# Nanobody replacements against a DUF2267 domain-containing protein

Target, a DUF2267 domain-containing protein: MTVPSTFVHASRDLERFLLDARDELSHATTHQTWQSVLAVLVTFPARLTAEQGLVFADALPPLLAAMFLQDWDRSQPPKPFAGRAELAREAMAFRGDHNIIPESGIADVARALRRHVEPQAFERALAELPPGARAFWAVE

Starting nanobody binder, numbered sequentially along the chain: EVQLVESGGGLVQAGESLRLSCAASGSVSNIVMAGWYRQPPGKQREGVAAITFLGKTIYAESVKGRFAISKANAKNTVYLQMNSLRPEDTAVYYCKVHTSHGSYWGQGTQVTVSS

Predicted structure:
């Protein structure tokens, strides 16, 4: 599961996000970075209903929202939120042979993402989601 | 700048169908994602359905199996086929379209389902 190259080449906003996330994650490439971002965007929505996922997508940059929904697996009921360490282990386990997300990866991606969303809209979206959602995207 | 126009709303009996359209015009690039939202009388706006550029669809549980979202990229148009309508589907329906350059809302179209 890679980011379609036409989307990357057609969107400077997505490229800027991936470069910021690459730096936060200390990755060498945007391909490695995208795998880590995808791991986070698979782990978080597993806790959301369809309605909640549409709320979250609405607060994301357009192309990132489209990619999140594209890869969102809804075959199982929403899981409860867990502590940051357990969520980090879930993200690390996602496609383990393709994904090199560090243990700090959720926070690293959150720091990058928060620079690429409208802050008040993002916080309003998190307020409509389960209580664990705000903690998931918290940064120090 | 992009304008969205919804159409296809109206008054119908429970069990009937409607098809909503959302046509995008103006400085339109390819639609990367689109969705339908609704606001029932006296309630908050809620998500109904979304479709991605590769055709992945997401539905609210209350409409799954009855509603179908689709798109015609050549026409920059998004559709919502609403089957087996119920009185609780009564709402103003809004489309939202994401292009590579921004997100846009339609003005809304009324759907009223009588029993």
């Amino acid at each position: 599961m890679t980011v379609p190259s036409t989307f990357v080449h057609a969107s400077r906003d997505l490229e800027r996000f991936l470069l910021d996330a690459r730096d936060e994650l200390s990755h060498a490439t945007t391909h490695q970075t995208w795998q880590s971002v995808l791991a986070v965007l698979v782990t978080f929505p597993a806790r959301l209903t369809a309605e909640q996922g549409l709320v979250f997508a609405d607060a994301l940059p357009p192309l990132l929202a489209a990619m999140f929904l594209q890869d969102w697996d809804r075959s199982q009921p929403p899981k409860p939120f867990a502590g940051r360490a357990e969520l980090a282990r879930e993200a690390m386990a996602f496609r383990g042979d393709h994904n090199i997300i560090p243990e700090s990866g959720i926070a690293d991606v959150a720091r990058a993402l928060r620079r690429h969303v409208e802050p008040q809209a993002f916080e309003r979206a998190l307020a409509e989601l389960p209580p664990g959602a705000r903690a998931f995207w918290a940064v120090e | 700048e992009v304008q969205l126009v919804e159409s296809g709303g109206g008054l119908v009996q429970a069990g009937e169908s409607l098809r909503l359209s959302c046509a995008a015009s103006g400085s339109v690039s390819n639609i990367v994602m689109a969705g339908w939202y609704r606001q029932p009388p006296g309630k908050q706006r809620e998500g109904v359905a979304a479709i991605t550029f590769l055709g992945k669809t997401i539905y609210a549980e209350s409409v799954k199996g009855r509603f179908a979202i689709s798109k015609a990229n050549a026409k920059n148009t998004v559709y919502l086929q609403m089957n087996s309508l119920r009185p609780e589907d009564t709402a103003v329906y809004y489309c939202k379209v994401h292009t590579s350059h921004g997100s846009y809302w339609g003005q809304g179209t009324q759907v009223t389902v009588s029993s």

All structures and outcomes here are computed predictions, untested by experiment.

## Ala50Pro, Thr52Tyr and Phe53Met

In the binder's CDR2, Ala50 grazed target Leu54 and Leu69, Thr52 hydrogen-bonded to target Gln70, and Phe53 lay against target Pro4, Phe7, Ala66 and Met67. In predicted binding, this variant was a large step backward from the starting design, which remained the current lead. It could not be placed reliably on the target, and no single replacement could be blamed.

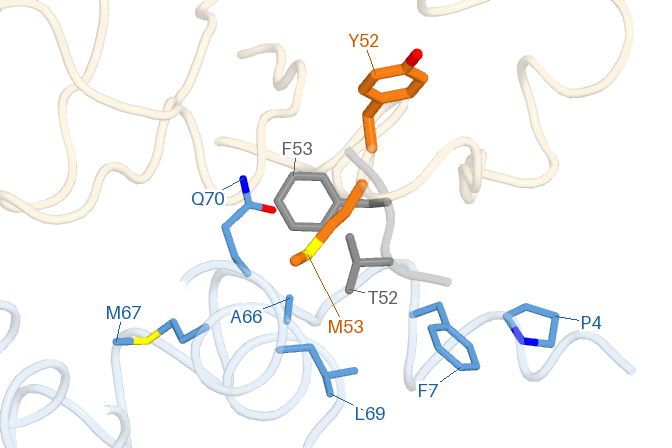
Phe53Met and Thr52Tyr, with old side chains gray, new ones orange, and target residues including Phe7 and Gln70 blue. Throughout, dashed lines are the polar contacts of just the one model drawn; the text follows the consensus of the predictions, so the two can differ.

## Met33Lys, Phe53Val and His98Phe

Met33 in CDR1 rested on target Ala65, Ala66 and Leu69, Phe53 covered the neighboring nonpolar patch, and His98 in CDR3 brushed target Asp58 and Pro62. With these replacements, the binder was predicted to hold the target far less firmly. No dependable binding mode emerged. Burying lysine's charge against nonpolar residues may have contributed.

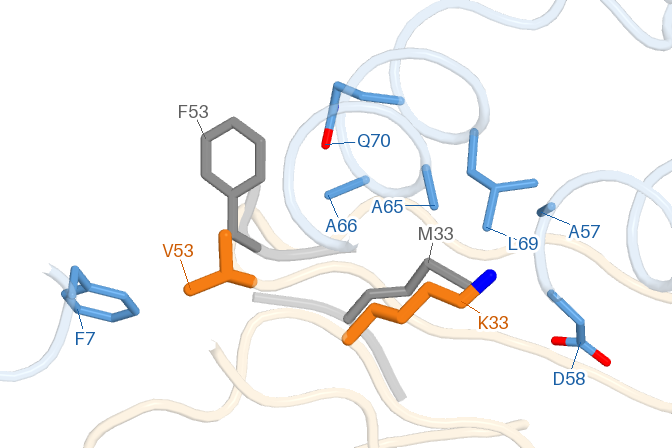
Met33Lys and Phe53Val with target Phe7, Ala65, Ala66 and Leu69.

## Lys56Ser, Lys96Glu and Thr99Tyr

Lys56 in CDR2 hydrogen-bonded to the backbone of target Trp72. In CDR3, Lys96 formed a salt bridge with target Asp58, and Thr99 skimmed target Pro62. Judged against the current lead, this variant's modelled hold was far looser. Its placement was uncertain, but a glutamate facing Asp58 would plausibly turn attraction into repulsion.

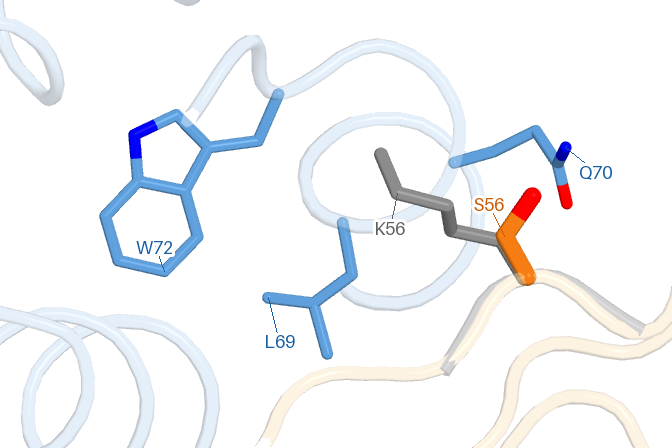
Lys56Ser laid onto the earlier design's pose, with target Leu69, Gln70 and Trp72.

## Phe53Gln

Binder Phe53, which met target Pro4, Phe7, Ala66 and Met67, was replaced alone. With Phe53Gln, the binder was expected to bind less tightly. Glutamine kept only a faint contact with Phe7, suggesting that a polar amide covered this hydrophobic patch less well than an aromatic ring.

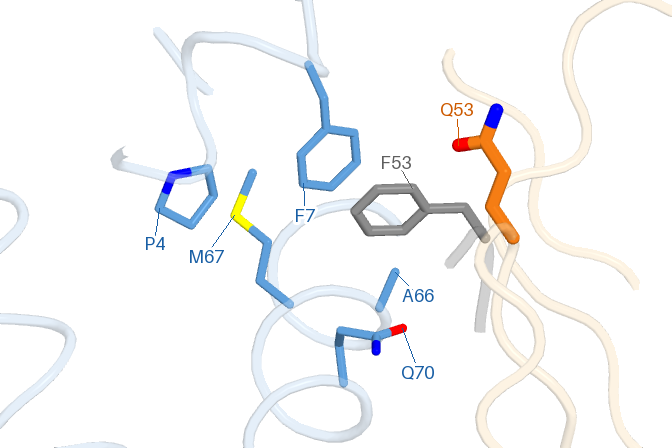
Phe53Gln with target Pro4, Phe7, Ala66 and Met67.

## Tyr59Phe

Tyr59 in CDR2 just reached target Ala50 and Arg74. Predicted binding after Tyr59Phe was on par with that of the current lead, which was retained. Phenylalanine still grazed target Ala50, so the hydroxyl appeared dispensable.

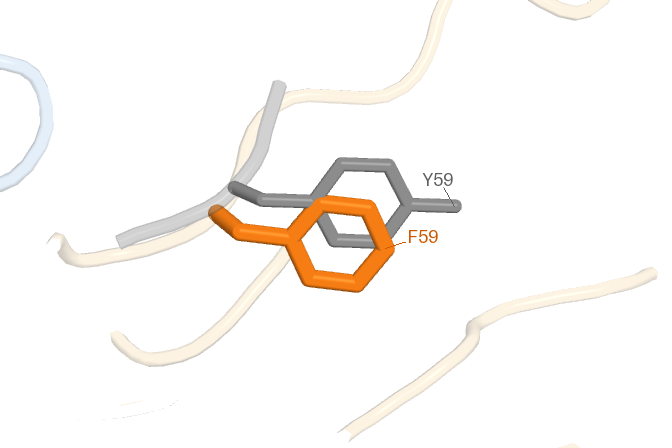
Tyr59Phe, with no target residue near enough to draw.

## Leu54Tyr, Ile58Ser and Ser103Leu

In CDR2, binder Leu54 leaned on target Gln70, and Ile58 on target Trp72 and Arg74. Ser103 in CDR3 brushed target Pro62. In terms of computed binding, the variant was a major setback. Its position on the target was unresolved, though a small, polar serine could have left Trp72 poorly covered.

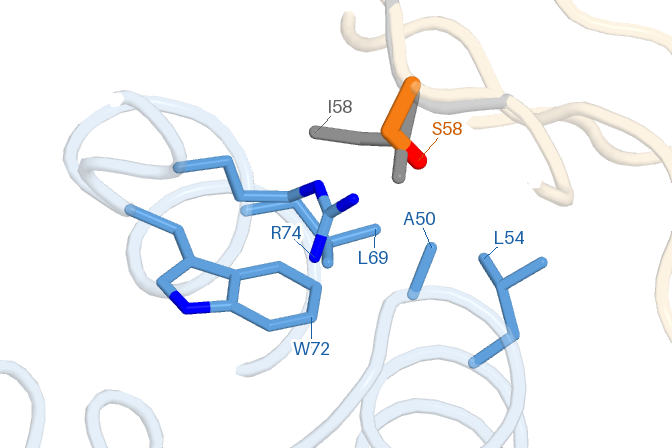
Ile58Ser laid onto the earlier design's pose, with target Leu54, Trp72 and Arg74.

## Val32Pro

Val32 in CDR1 sat against target Phe7, Leu63 and Ala66. With Val32Pro, the modelled binder held the target about as firmly, and the replacement was not kept. Proline lost Ala66 but still met Phe7 and Leu63, so another compact nonpolar residue apparently sufficed.

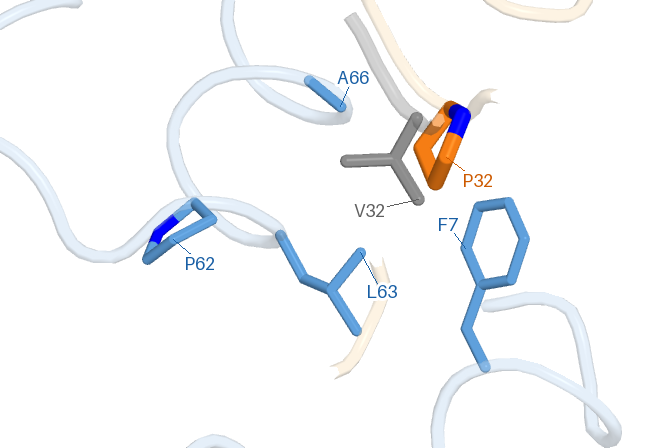
Val32Pro with target Phe7, Leu63 and Ala66.

## Met33Arg, Ala50Ser and Tyr59Phe

Binder Met33 contacted target Ala65, Ala66 and Leu69, while binder Ala50 and Tyr59 made only marginal contacts. Against the current lead, the variant's predicted hold was much looser, and no trustworthy complex resulted. Since Tyr59Phe alone had been neutral, suspicion fell on the bulky, charged arginine or the polar serine beside nonpolar surface.

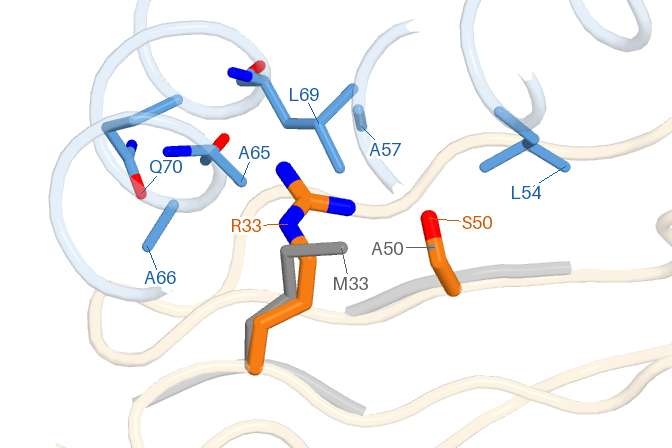
Met33Arg and Ala50Ser laid onto the earlier design's pose, with target Leu54, Ala66 and Leu69.

## His98Trp

His98 in CDR3 only skimmed target Asp58 and Pro62. With His98Trp, the binder was expected to bind more tightly, and this variant became the current lead. Tryptophan settled against Pro62, probably because its broad aromatic face suits a proline ring. Elsewhere, binder Tyr37 gained a hydrogen bond to the backbone of target Leu54, and binder Phe53 and Leu54 made new interactions with target Gln70.

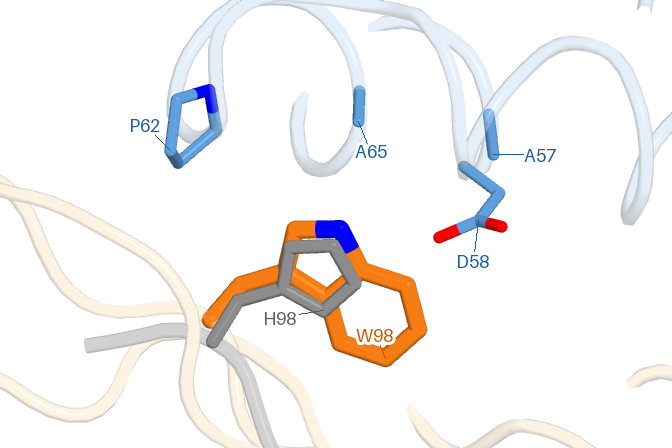
His98Trp with target Ala57, Asp58, Pro62 and Ala65.

## Met33Tyr, Leu54Ser and Ile58Met

Binder Met33 lay on target Ala65, Ala66 and Leu69, binder Leu54 on target Gln70, and binder Ile58 on target Leu54 and Trp72. Computed binding after these replacements was far worse than that of the current lead. No reliable contacts could be assigned, though crowding by the rigid tyrosine ring was one possible cause.

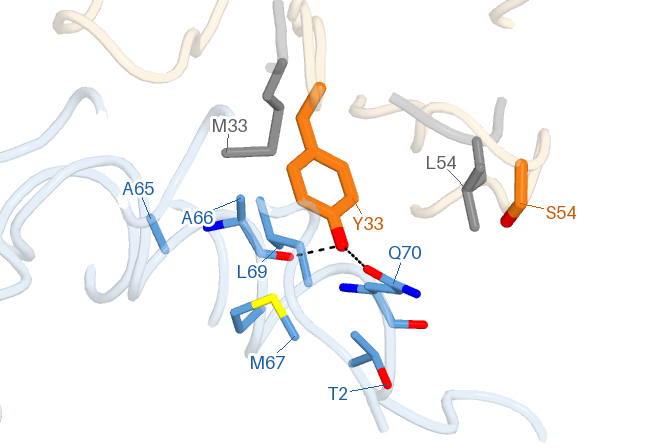
Met33Tyr and Leu54Ser with target Ala65, Ala66, Leu69 and Gln70.

## Asn30Gly

Asn30 in CDR1 had no persistent contact with the target. In predicted binding, Asn30Gly was neither a gain nor a loss, and the current lead stood. Glycine made no lasting contact either, which probably explained the indifference.

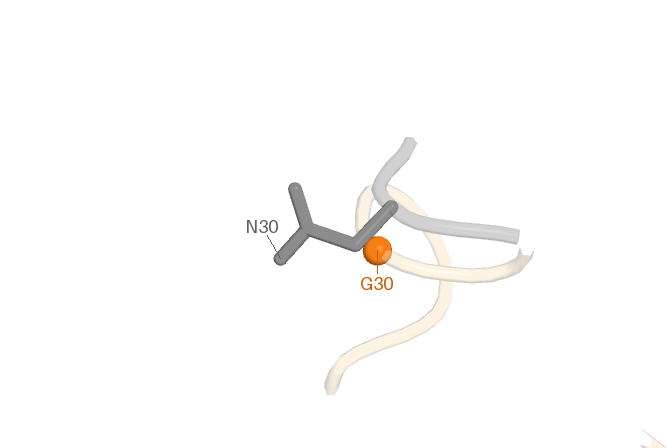
Asn30Gly, with no target residue within drawing range.

## Trp98Gln

Binder Trp98 rested on target Pro62. With Trp98Gln, the binder was predicted to hold the target less firmly, so tryptophan stayed. Glutamine scarcely reached Pro62, and the interactions with target Leu54 and Gln70 that had arrived with tryptophan disappeared. Like histidine, it seemed to offer too little nonpolar surface.

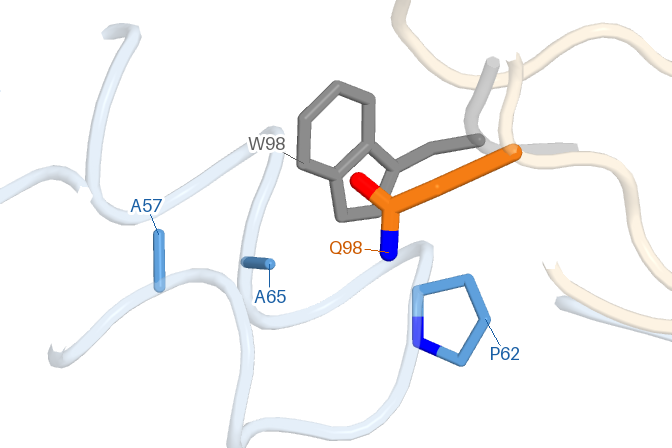
Trp98Gln with target Ala57, Pro62 and Ala65.

## Thr52Tyr, Phe53Leu and Lys96Arg

Binder Thr52 touched target Leu69 and hydrogen-bonded to Gln70, Phe53 met target Val3, Pro4 and Gln70, and Lys96 paired with target Asp58. Judged against the current lead, the variant's computed hold was far looser. Its binding geometry was undetermined. Arginine preserved the charge and leucine the hydrophobicity, making tyrosine's bulk a plausible but unproven cause.

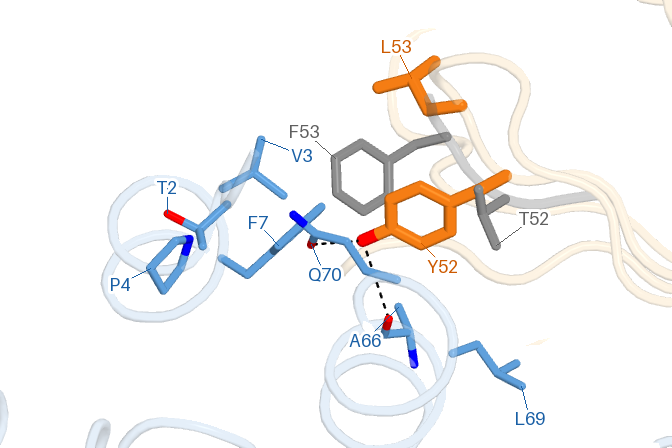
Thr52Tyr and Phe53Leu with target Val3, Pro4, Leu69 and Gln70.

## Ile58Val, Tyr59Leu and Thr99Ser

Binder Ile58 pressed against target Leu54 and Trp72, while Tyr59 grazed target Ala50 and Thr99 grazed target Pro62. With these replacements, the binder was expected to bind more tightly, and all three entered the current lead. Val58 kept both partners and added target Ala50, and the backbone of binder Ser62 hydrogen-bonded to target Glu51, although some CDR2 contacts with target Leu69 and Gln70 were lost. Leu59 and Ser99 stayed peripheral. Valine may have allowed a closer fit, but it was not tested alone.

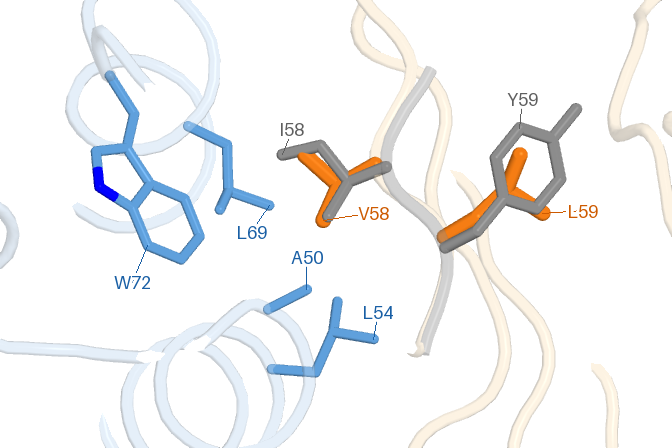
Ile58Val and Tyr59Leu with target Ala50, Leu54 and Trp72.

## Val28Thr

Val28 in CDR1 did not consistently touch the target. Modelled binding after Val28Thr was on par with that of the current lead, which kept valine. Threonine also stayed clear of the target, so its hydroxyl presumably mattered little.

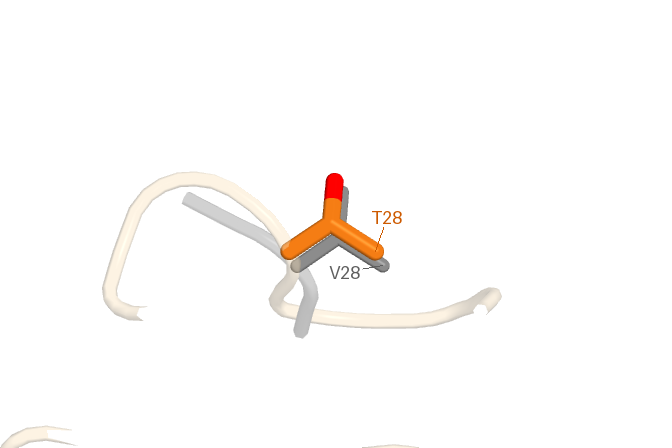
Val28Thr, with no target residue close enough to show.

## Thr52Ile, Val58Tyr and Gly102Ser

Binder Thr52 hydrogen-bonded to target Gln70, Val58 fitted against target Ala50, Leu54 and Trp72, and Gly102 in CDR3 brushed target Pro62. In predicted binding, this variant was a large step backward, with no credible docked arrangement. Isoleucine lacks threonine's hydroxyl, and tyrosine may have overfilled valine's space, but these effects could not be separated.

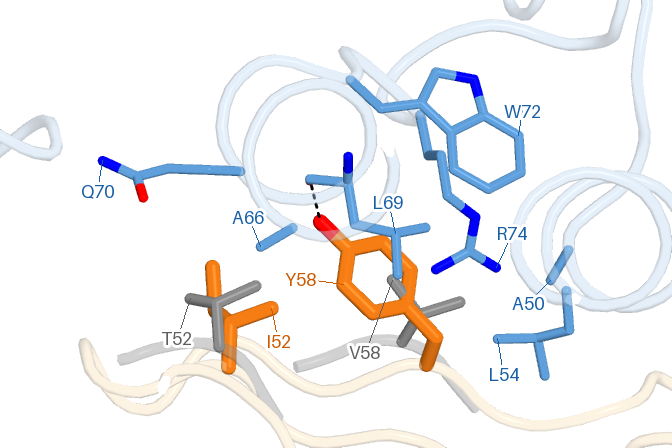
Val58Tyr and Thr52Ile with target Ala50, Leu54, Gln70 and Trp72.

## Asn30Gly, Met33Ala and Leu59Tyr

Binder Asn30 had no stable partner, Met33 spanned target Ala65, Ala66 and Leu69, and Leu59 just reached target Ala50. With these replacements, the binder was predicted to hold the target more firmly, and it became the current lead. Ala33 retained only Ala66, Gly30 brushed target Phe7, and the restored Tyr59 remained marginal. Binder Tyr37 now lay against target Leu54, and Trp98 hydrogen-bonded to the backbone of target Ala57. The smaller alanine may have let these residues settle, although no variant isolated its effect.

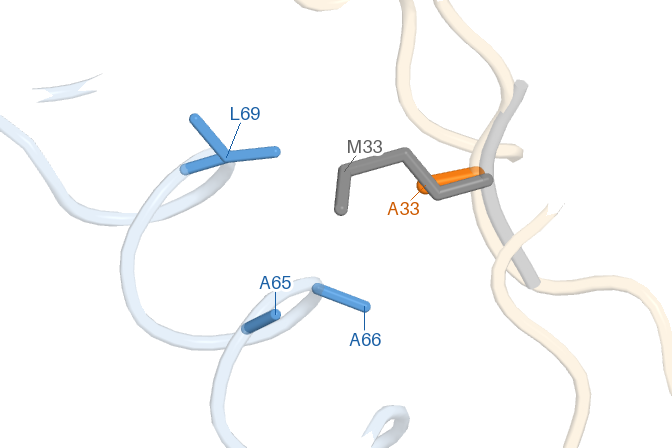
Met33Ala with target Ala65, Ala66 and Leu69.

## Asn30Gly, Met33Ala, Ile58Val, His98Trp and Thr99Ser together

The best design carried these five replacements. Its interface was modelled with confidence, and its predicted binding was far better than that of the start.

Final sequence: EVQLVESGGGLVQAGESLRLSCAASGSVSGIVAAGWYRQPPGKQREGVAAITFLGKTVYAESVKGRFAISKANAKNTVYLQMNSLRPEDTAVYYCKVWSSHGSYWGQGTQVTVSS

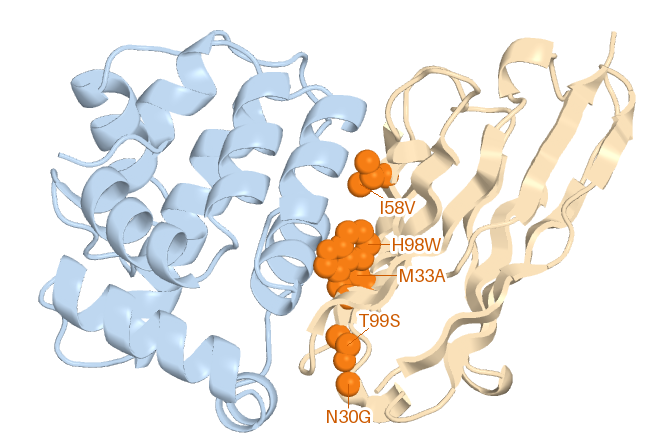
The final complex, with the target pale blue, the binder pale orange, and side chains differing from the start as orange spheres.

## What this target wants from a binder

The predictions favored nonpolar contact with the target's helices, supported by specific polar bonds. The clearest preference was for a large aromatic at binder position 98, against target Ala57, Pro62 and Ala65, where tryptophan outperformed histidine and glutamine. Compact nonpolar residues suited position 32, beside target Phe7 and Leu63, position 33, over target Ala66, and position 58, against target Ala50, Leu54 and Trp72. The evidence for Ala33 and Val58 came only from combined replacements.

The favored design paired binder Lys96 and framework Arg45 with target Asp58. Binder Thr52 and Lys56 hydrogen-bonded to target Gln70, and binder Tyr37 to the backbone of target Leu54. Phenylalanine was preferred to glutamine at position 53, although it was not among the final design's main contacts. Positions 28, 30 and 59 tolerated the single replacements tried.

The predictions disfavored variants with charged or aromatic residues at 33, larger residues at 52, serine, methionine or tyrosine at 58, or a negative charge at 96. Each of those came with other replacements, so they are risks to avoid whose individual costs remain unknown.